Nanobody design against a tail assembly chaperone from Amycolatopsis

Target sequence: MTNTYSLDSLKADLDKEFAPLKLEVAGEELVLRNLMRVGEKDREAVLGALKAVEALNIDEENTSPEDISVLARHIETILVIVTANGKGQKLADAVNGDVALSMRIVELWVEATQPGEAENSPA

Starting nanobody, numbered sequentially along the chain: EVQLVESGGGLVQPGGSLRLSCVGSGRLDSSYVLGWYRQAPGQEPEFLARIGPLGGTKYADSVKGRFTISRDLAKSTVYLQMDYLKPEDTAVYYCNAGNVLTSESAWGQGTQVTVSS

This is the structural model for those sequences.
């Protein structure tokens, strides 16, 4: 039977299934990929950054300037890794060490890349 | 795979407070988005709050300012502090954990909260 697909059409279908966050930066649309669309090495690096942030144990009572600097570096690492088409440094430059902004972007990225509503309903 | 168990529900007077807890059987590390939902009889489930991998929070407008989500990753526990409770808050409350690396998600069995005089 003729069941022919193109690689590009399959990629487009996966972009719908594993949606990214699209972010306008200096007139360019940057794409922060869903982790299911990122290679194993890069997923491991994101996990490493998340574990490093966890190890800082930062909360409203135990925050130091040094911990914030370390936090900022790990968040920047996540953003650089997940941004498509080699544009991670452009995003990092635009954020320019603004920790609150970088955290907000990761929060939006997580929300945009979460599984659909059916998977978030009570069982 | 993680399993979740809620506790802390019960009967409370209007204006009162409750703190719900949700414990994971596996480690709830920073790769999880953790959240709370509720469902009243005959209604659709309602999102209440979530806390992301980096500790960022989001709240539904209906509970903003009254409910606070928090977590203690060392105890694999997520909390919902509920203040200024109203009769409209009566529902079964569910916790949820979604793993951002694997897309795995889990729900608890729910805990009943009843607000009445």

All structures and binding outcomes here are computed predictions, with nothing measured in an experiment.

Step 1. R50Y replaces a CDR2 arginine that forms a salt bridge with target E111. Predicted binding is weaker than for the starting design, and the model cannot place the variant reliably. A bulky aromatic ring may be a poor substitute for a flexible polar side chain beside this glutamate.

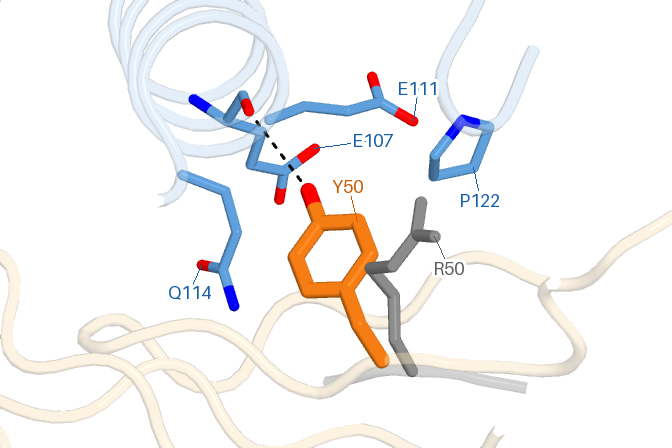
R50Y near target E107, E111 and Q114, with the old side chain gray, the new one orange and target residues blue. Each close-up shows one of several predicted models, with close polar atoms joined by dashes; the text counts only contacts that most of the models share.

Step 2. S103H changes a CDR3 serine that only grazes target M36 and P115. Predicted affinity rises, and this becomes the running best. The histidine packs against target F18, M36 and P115 and hydrogen-bonds to N34 and the T113 backbone. Its ring probably fills space that serine leaves empty while supplying nitrogens for polar partners.

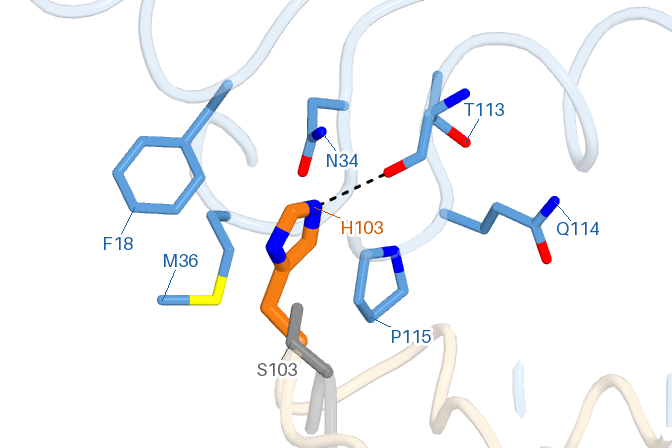
S103H among target F18, N34, M36, T113 and P115.

Step 3. L101F enlarges a CDR3 leucine resting on target L47. Predicted binding is essentially unchanged, so the leucine stays. The ring reaches target L35, V46, L47 and L50, while binder S105 loses its packing on target P115. The wider hydrophobic contact brings no net gain.

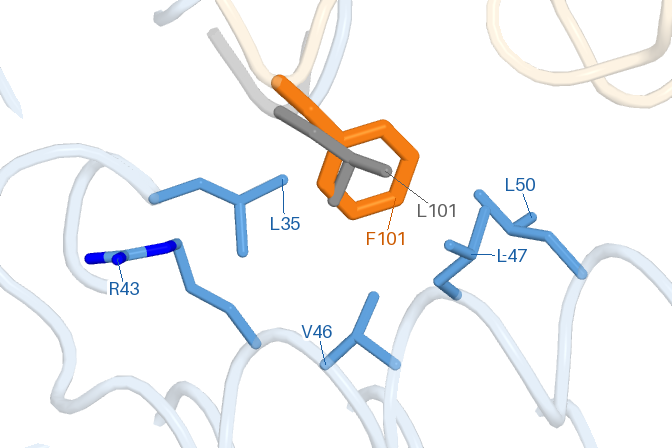
L101F beside target L35, V46, L47 and L50.

Step 4. P53G/L54I alters neighbors in CDR2: the proline packs on target V110, and the leucine on target V53, I75 and V106. Predicted affinity falls sharply, with no trustworthy pose. Glycine may loosen the loop and isoleucine's branching may spoil the fit, but their effects cannot be separated.

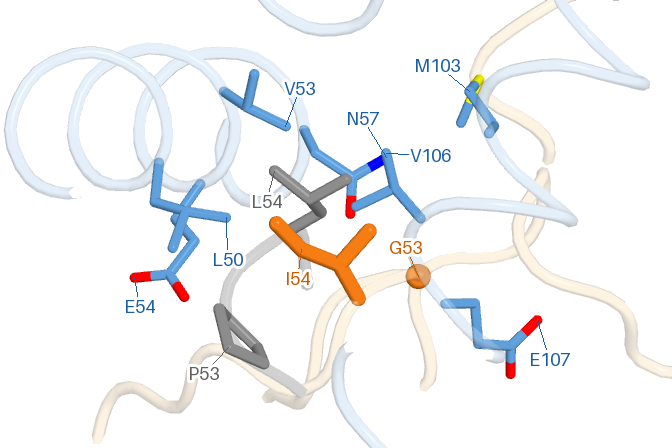
P53G/L54I near target L50, V53, V106 and E107.

Step 5. S31K lengthens a CDR1 serine in faint contact with target L47. The variant has weaker predicted binding and is set aside. Lysine also just brushes that leucine. Elsewhere, binder S30 and Y37 gain contacts and S105 loses one, which does not clearly explain the decline.

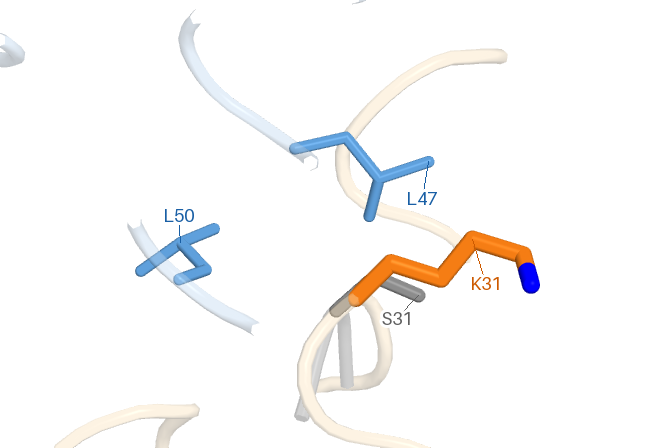
S31K near target L47 and L50.

Step 6. T102S removes a methyl group from a CDR3 threonine that hardly meets target M36. Predicted affinity holds steady, and the running best stands. Serine makes the same marginal contact, so the methyl seems to contribute little.

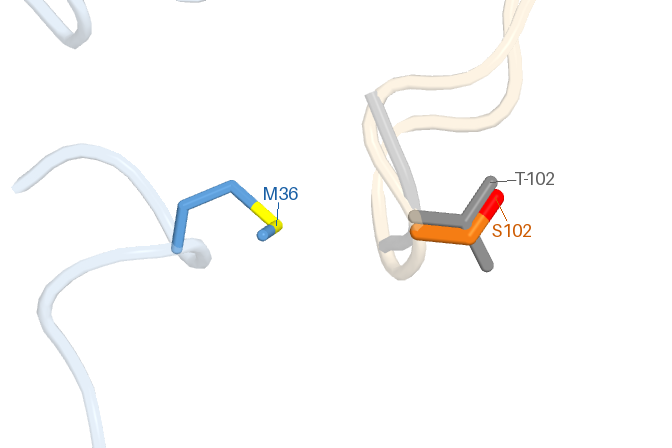
T102S next to target M36.

Step 7. P53T swaps only the CDR2 proline lying against target V110. Predicted binding is much weaker, and no dependable pose emerges. Proline restricts the backbone, so it may hold the loop in a shape that presents binder residue 54 to the target.

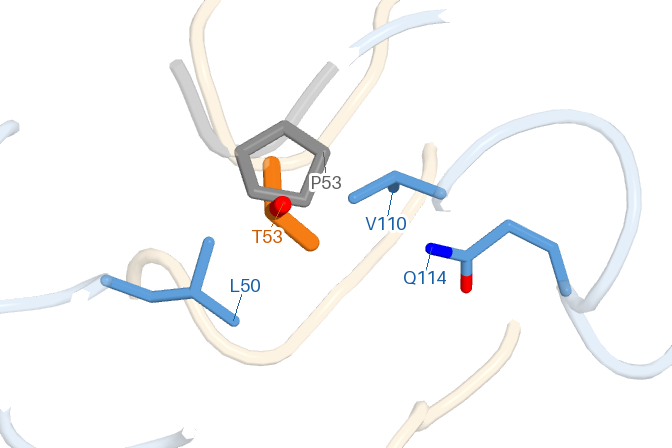
P53T with target L50, V110 and Q114.

Step 8. L54M/H103D replaces the CDR2 leucine on target V53, I75 and V106, and the CDR3 histidine that engages target F18, N34, M36, T113 and P115. Predicted affinity drops steeply, and the pose is uncertain. Aspartate puts a charge into partly hydrophobic surroundings and methionine is more flexible than leucine; either could be responsible.

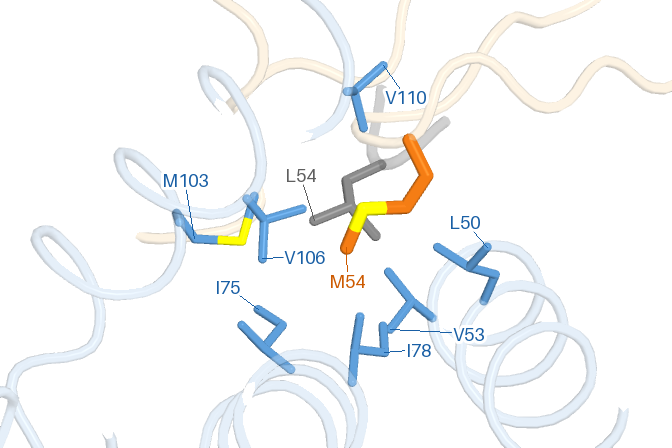
L54M near target V53, I75, I78 and V106.

Step 9. N96K/L101Q changes a CDR3 asparagine at the fringe of target E117 and the leucine on target L47. There is no appreciable change in predicted binding, and neither mutation is kept. Lysine only skims target P115 and N120. Glutamine still packs on target L47 and adds a hydrogen bond to E44, suggesting that position 101 accepts varied side chains that preserve the packing.

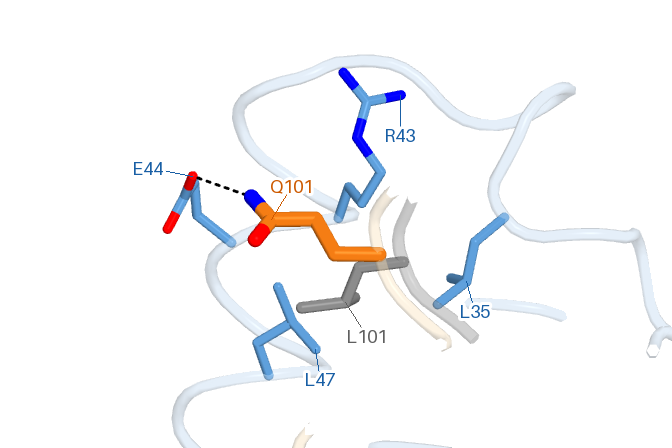
L101Q beside target R43, E44 and L47.

Step 10. L54F puts an aromatic ring in place of the CDR2 leucine contacting target V53, I75 and V106. Predicted binding is much stronger, giving a new running best. Phenylalanine keeps those partners and adds target L50, I78 and V110, probably filling a hydrophobic pocket between helices that leucine only partly occupies. The gain comes even though binder D29 loses a salt bridge with target K51 and sits close to the like-charged target E54.

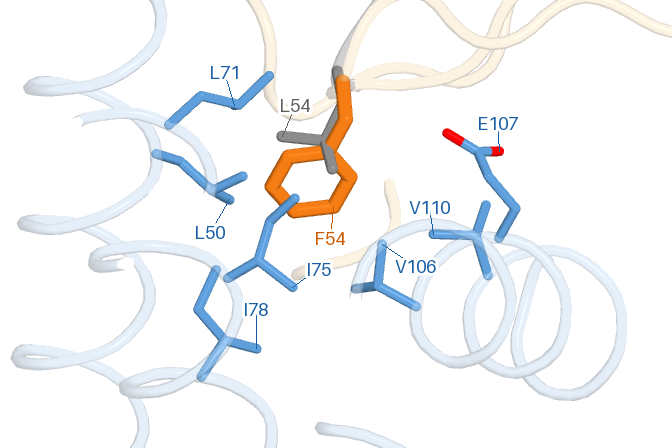
L54F among target L50, I75, I78, V106 and V110.

Step 11. G52S/E104R changes a CDR2 glycine with no stable target contact and a CDR3 glutamate that grazes target P115. Predicted affinity rises, and both mutations carry forward. Serine hydrogen-bonds to target E107, while arginine stays at the margin of target P115. Binder D29 also no longer crowds target E54. The new bond could help, as could a more positive binder facing an acidic target, but neither mutation is tested alone.

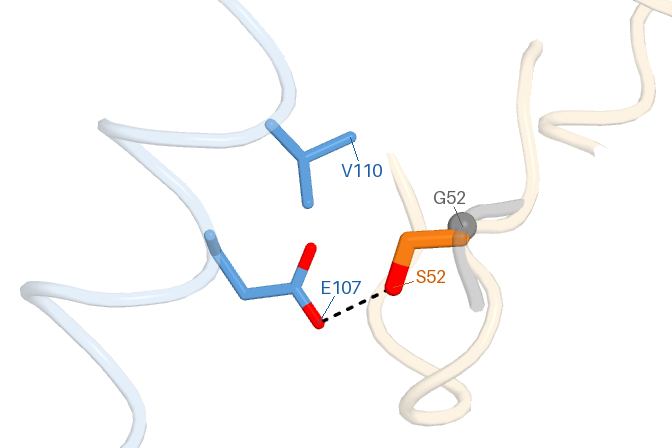
G52S beside target E107 and V110.

Step 12. F54N substitutes a small amide for the CDR2 ring packed against target L50, V53, I75, I78, V106 and V110. The loss in predicted affinity is large, and the model finds no convincing placement. Asparagine probably leaves the pocket underfilled and offers polar atoms to a nonpolar lining.

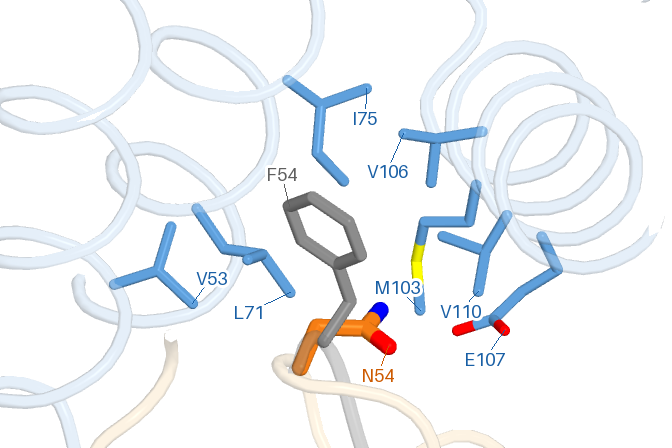
F54N laid onto the earlier design's pose, near target V53, I75, V106 and V110.

Step 13. H103I replaces the CDR3 histidine, which now packs on target F18, M36, Q114 and P115 and hydrogen-bonds to N34 and the T113 backbone. Predicted binding weakens, so histidine stays. Isoleucine retains only the packing on target M36 and P115, and binder V100 loses contact with target L35. This site appears to need polar atoms as well as bulk.

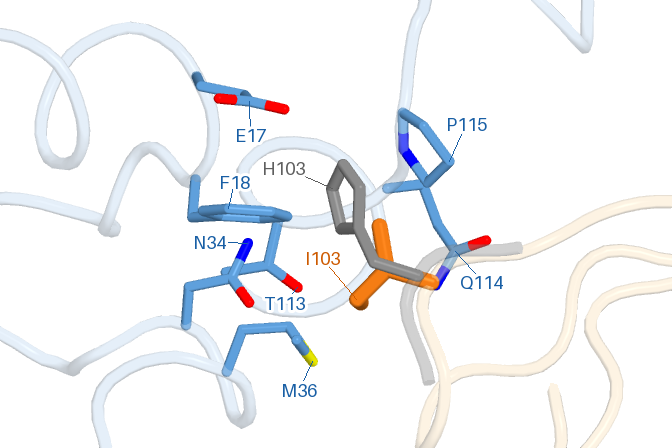
H103I among target F18, N34, M36, T113 and P115.

Step 14. R50Q removes the charge from the CDR2 arginine, now salt-bridged to target E107 and E111. Predicted affinity stays about level, and the running best is unchanged. Glutamine hydrogen-bonds to target E111 and Q114, which may compensate. Alongside the tyrosine result on the starting design, this suggests that a flexible hydrogen-bond donor matters more than charge.

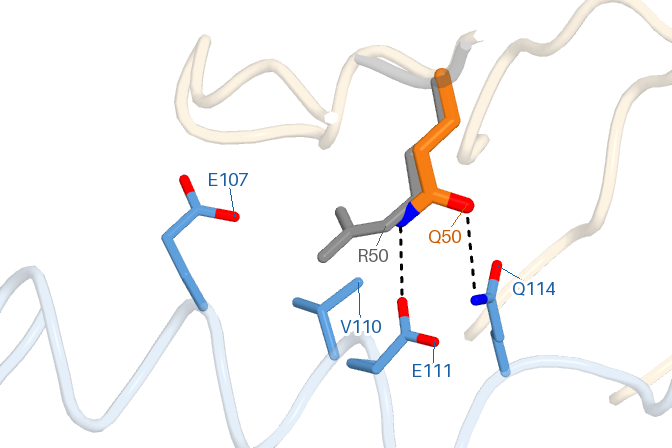
R50Q near target E107, E111 and Q114.

Step 15. K58H exchanges a CDR2 lysine that pairs with target E111. Predicted binding is about the same, and lysine is retained. Histidine loses the salt bridge and scarcely reaches target E107. The bridge seems dispensable, perhaps because binder R50 also engages that glutamate.

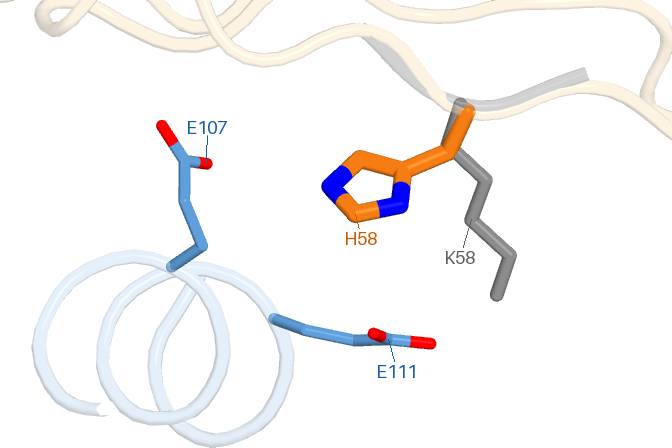
K58H near target E107 and E111.

Step 16. I51K introduces a charge at a CDR2 position with no lasting target contact. Predicted affinity neither rises nor falls appreciably, so the mutation is dropped. Lysine forms a salt bridge with target D59 and binder V33 gains packing on target V110, but binder D29 again approaches target E54. These effects may cancel.

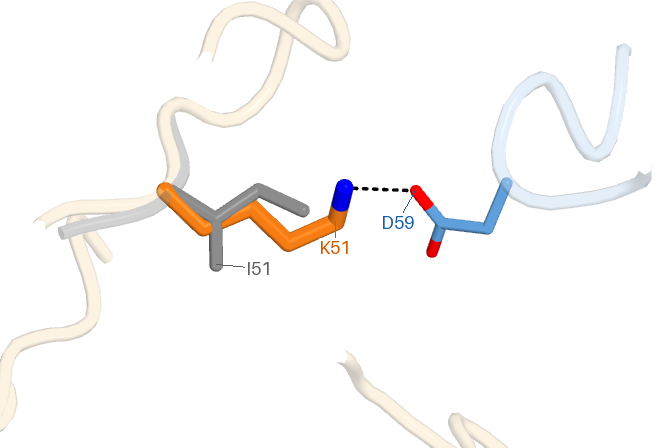
I51K with target D59.

Step 17. V33Y/H103R changes a CDR1 valine on target Q114 and the CDR3 histidine that packs around target F18, M36 and P115 and bonds to N34 and T113. Predicted binding is far weaker. Tyrosine packs on target Q114 and P115. Arginine hydrogen-bonds to the target E17 backbone but lacks histidine's links to N34, M36 and T113. Binder V100 and L101 also lose their packing on target L35 and L47, respectively. The added bulk may displace CDR3, though neither mutation can be singled out.

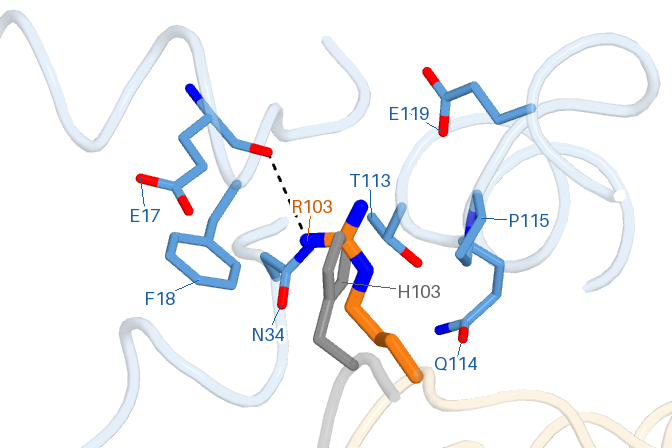
H103R near target E17, F18, N34, T113 and P115.

Step 18. P53F replaces the CDR2 proline, which now only brushes target L50 and V53. Predicted affinity falls a long way. The new ring packs on target L50, I78, W109 and V110, while binder V33 shifts from target Q114 to V110. The extra packing does not explain the loss; as with threonine, removing proline's backbone constraint may be the cost.

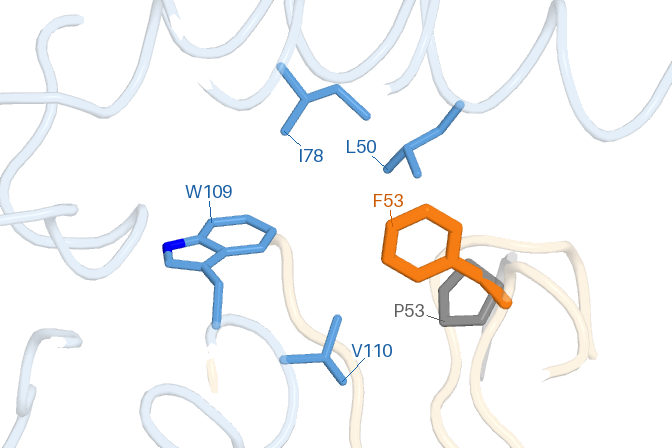
P53F among target L50, I78, W109 and V110.

Step 19. R27K/S30V alters CDR1, where the arginine salt-bridges to target E54 and the serine packs on target L50 and E54 and hydrogen-bonds to the L50 backbone. Predicted binding shows no clear shift, and the running best stands. Lysine hardly contacts target E54, and valine keeps the packing without the hydrogen bond, so these polar links seem secondary.

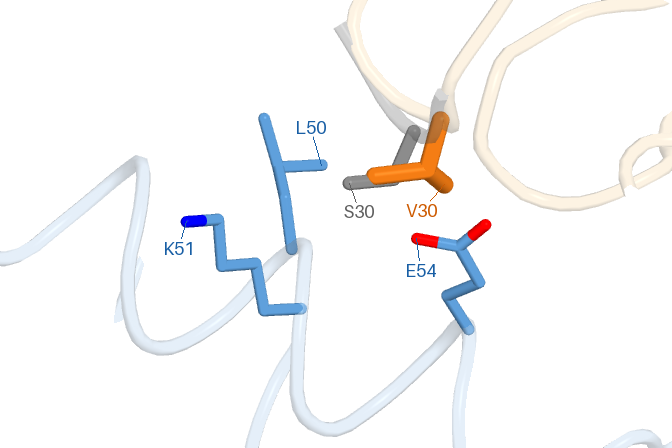
S30V beside target L50, K51 and E54.

The best design overall comes from step 11 and carries G52S/L54F/S103H/E104R. It has a confidently modelled interface and much stronger predicted binding than the starting nanobody.

Final sequence: EVQLVESGGGLVQPGGSLRLSCVGSGRLDSSYVLGWYRQAPGQEPEFLARISPFGGTKYADSVKGRFTISRDLAKSTVYLQMDYLKPEDTAVYYCNAGNVLTHRSAWGQGTQVTVSS

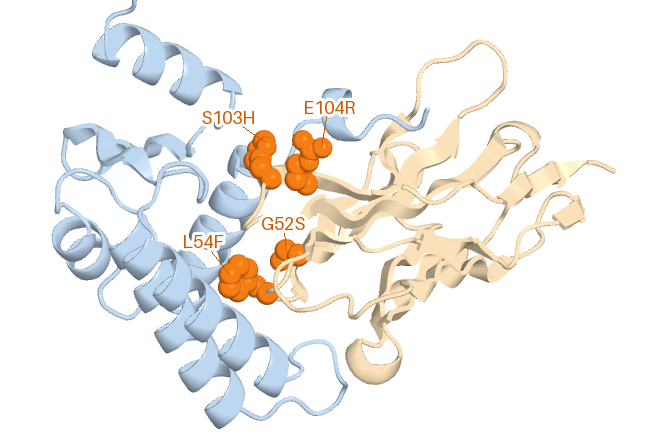
The whole final complex, with the target pale blue, the binder pale orange and side chains that differ from the start as orange spheres.

The predictions favor a large hydrophobic side chain at binder position 54, with phenylalanine the best tried, in the pocket formed by target L50, V53, I75, I78, V106 and V110. They favor proline just before it at 53. At 103 they favor histidine, which both packs on target F18, M36 and P115 and hydrogen-bonds to N34 and the T113 backbone.

Around these anchors, target E107 and E111 suit hydrogen-bond donors, such as arginine or glutamine at binder position 50. Binder S52 and R104 are supported only as a pair. Framework P45, Y94 and W107 contact the target's tail around P122 but are never varied. Binder positions 58, 101 and 102 tolerate the substitutions tried.

The predictions argue against replacing binder P53, putting a small polar residue at 54, giving up H103, or placing tyrosine at 50 or lysine at 31. Extra packing or an added salt bridge does not by itself guarantee higher predicted affinity.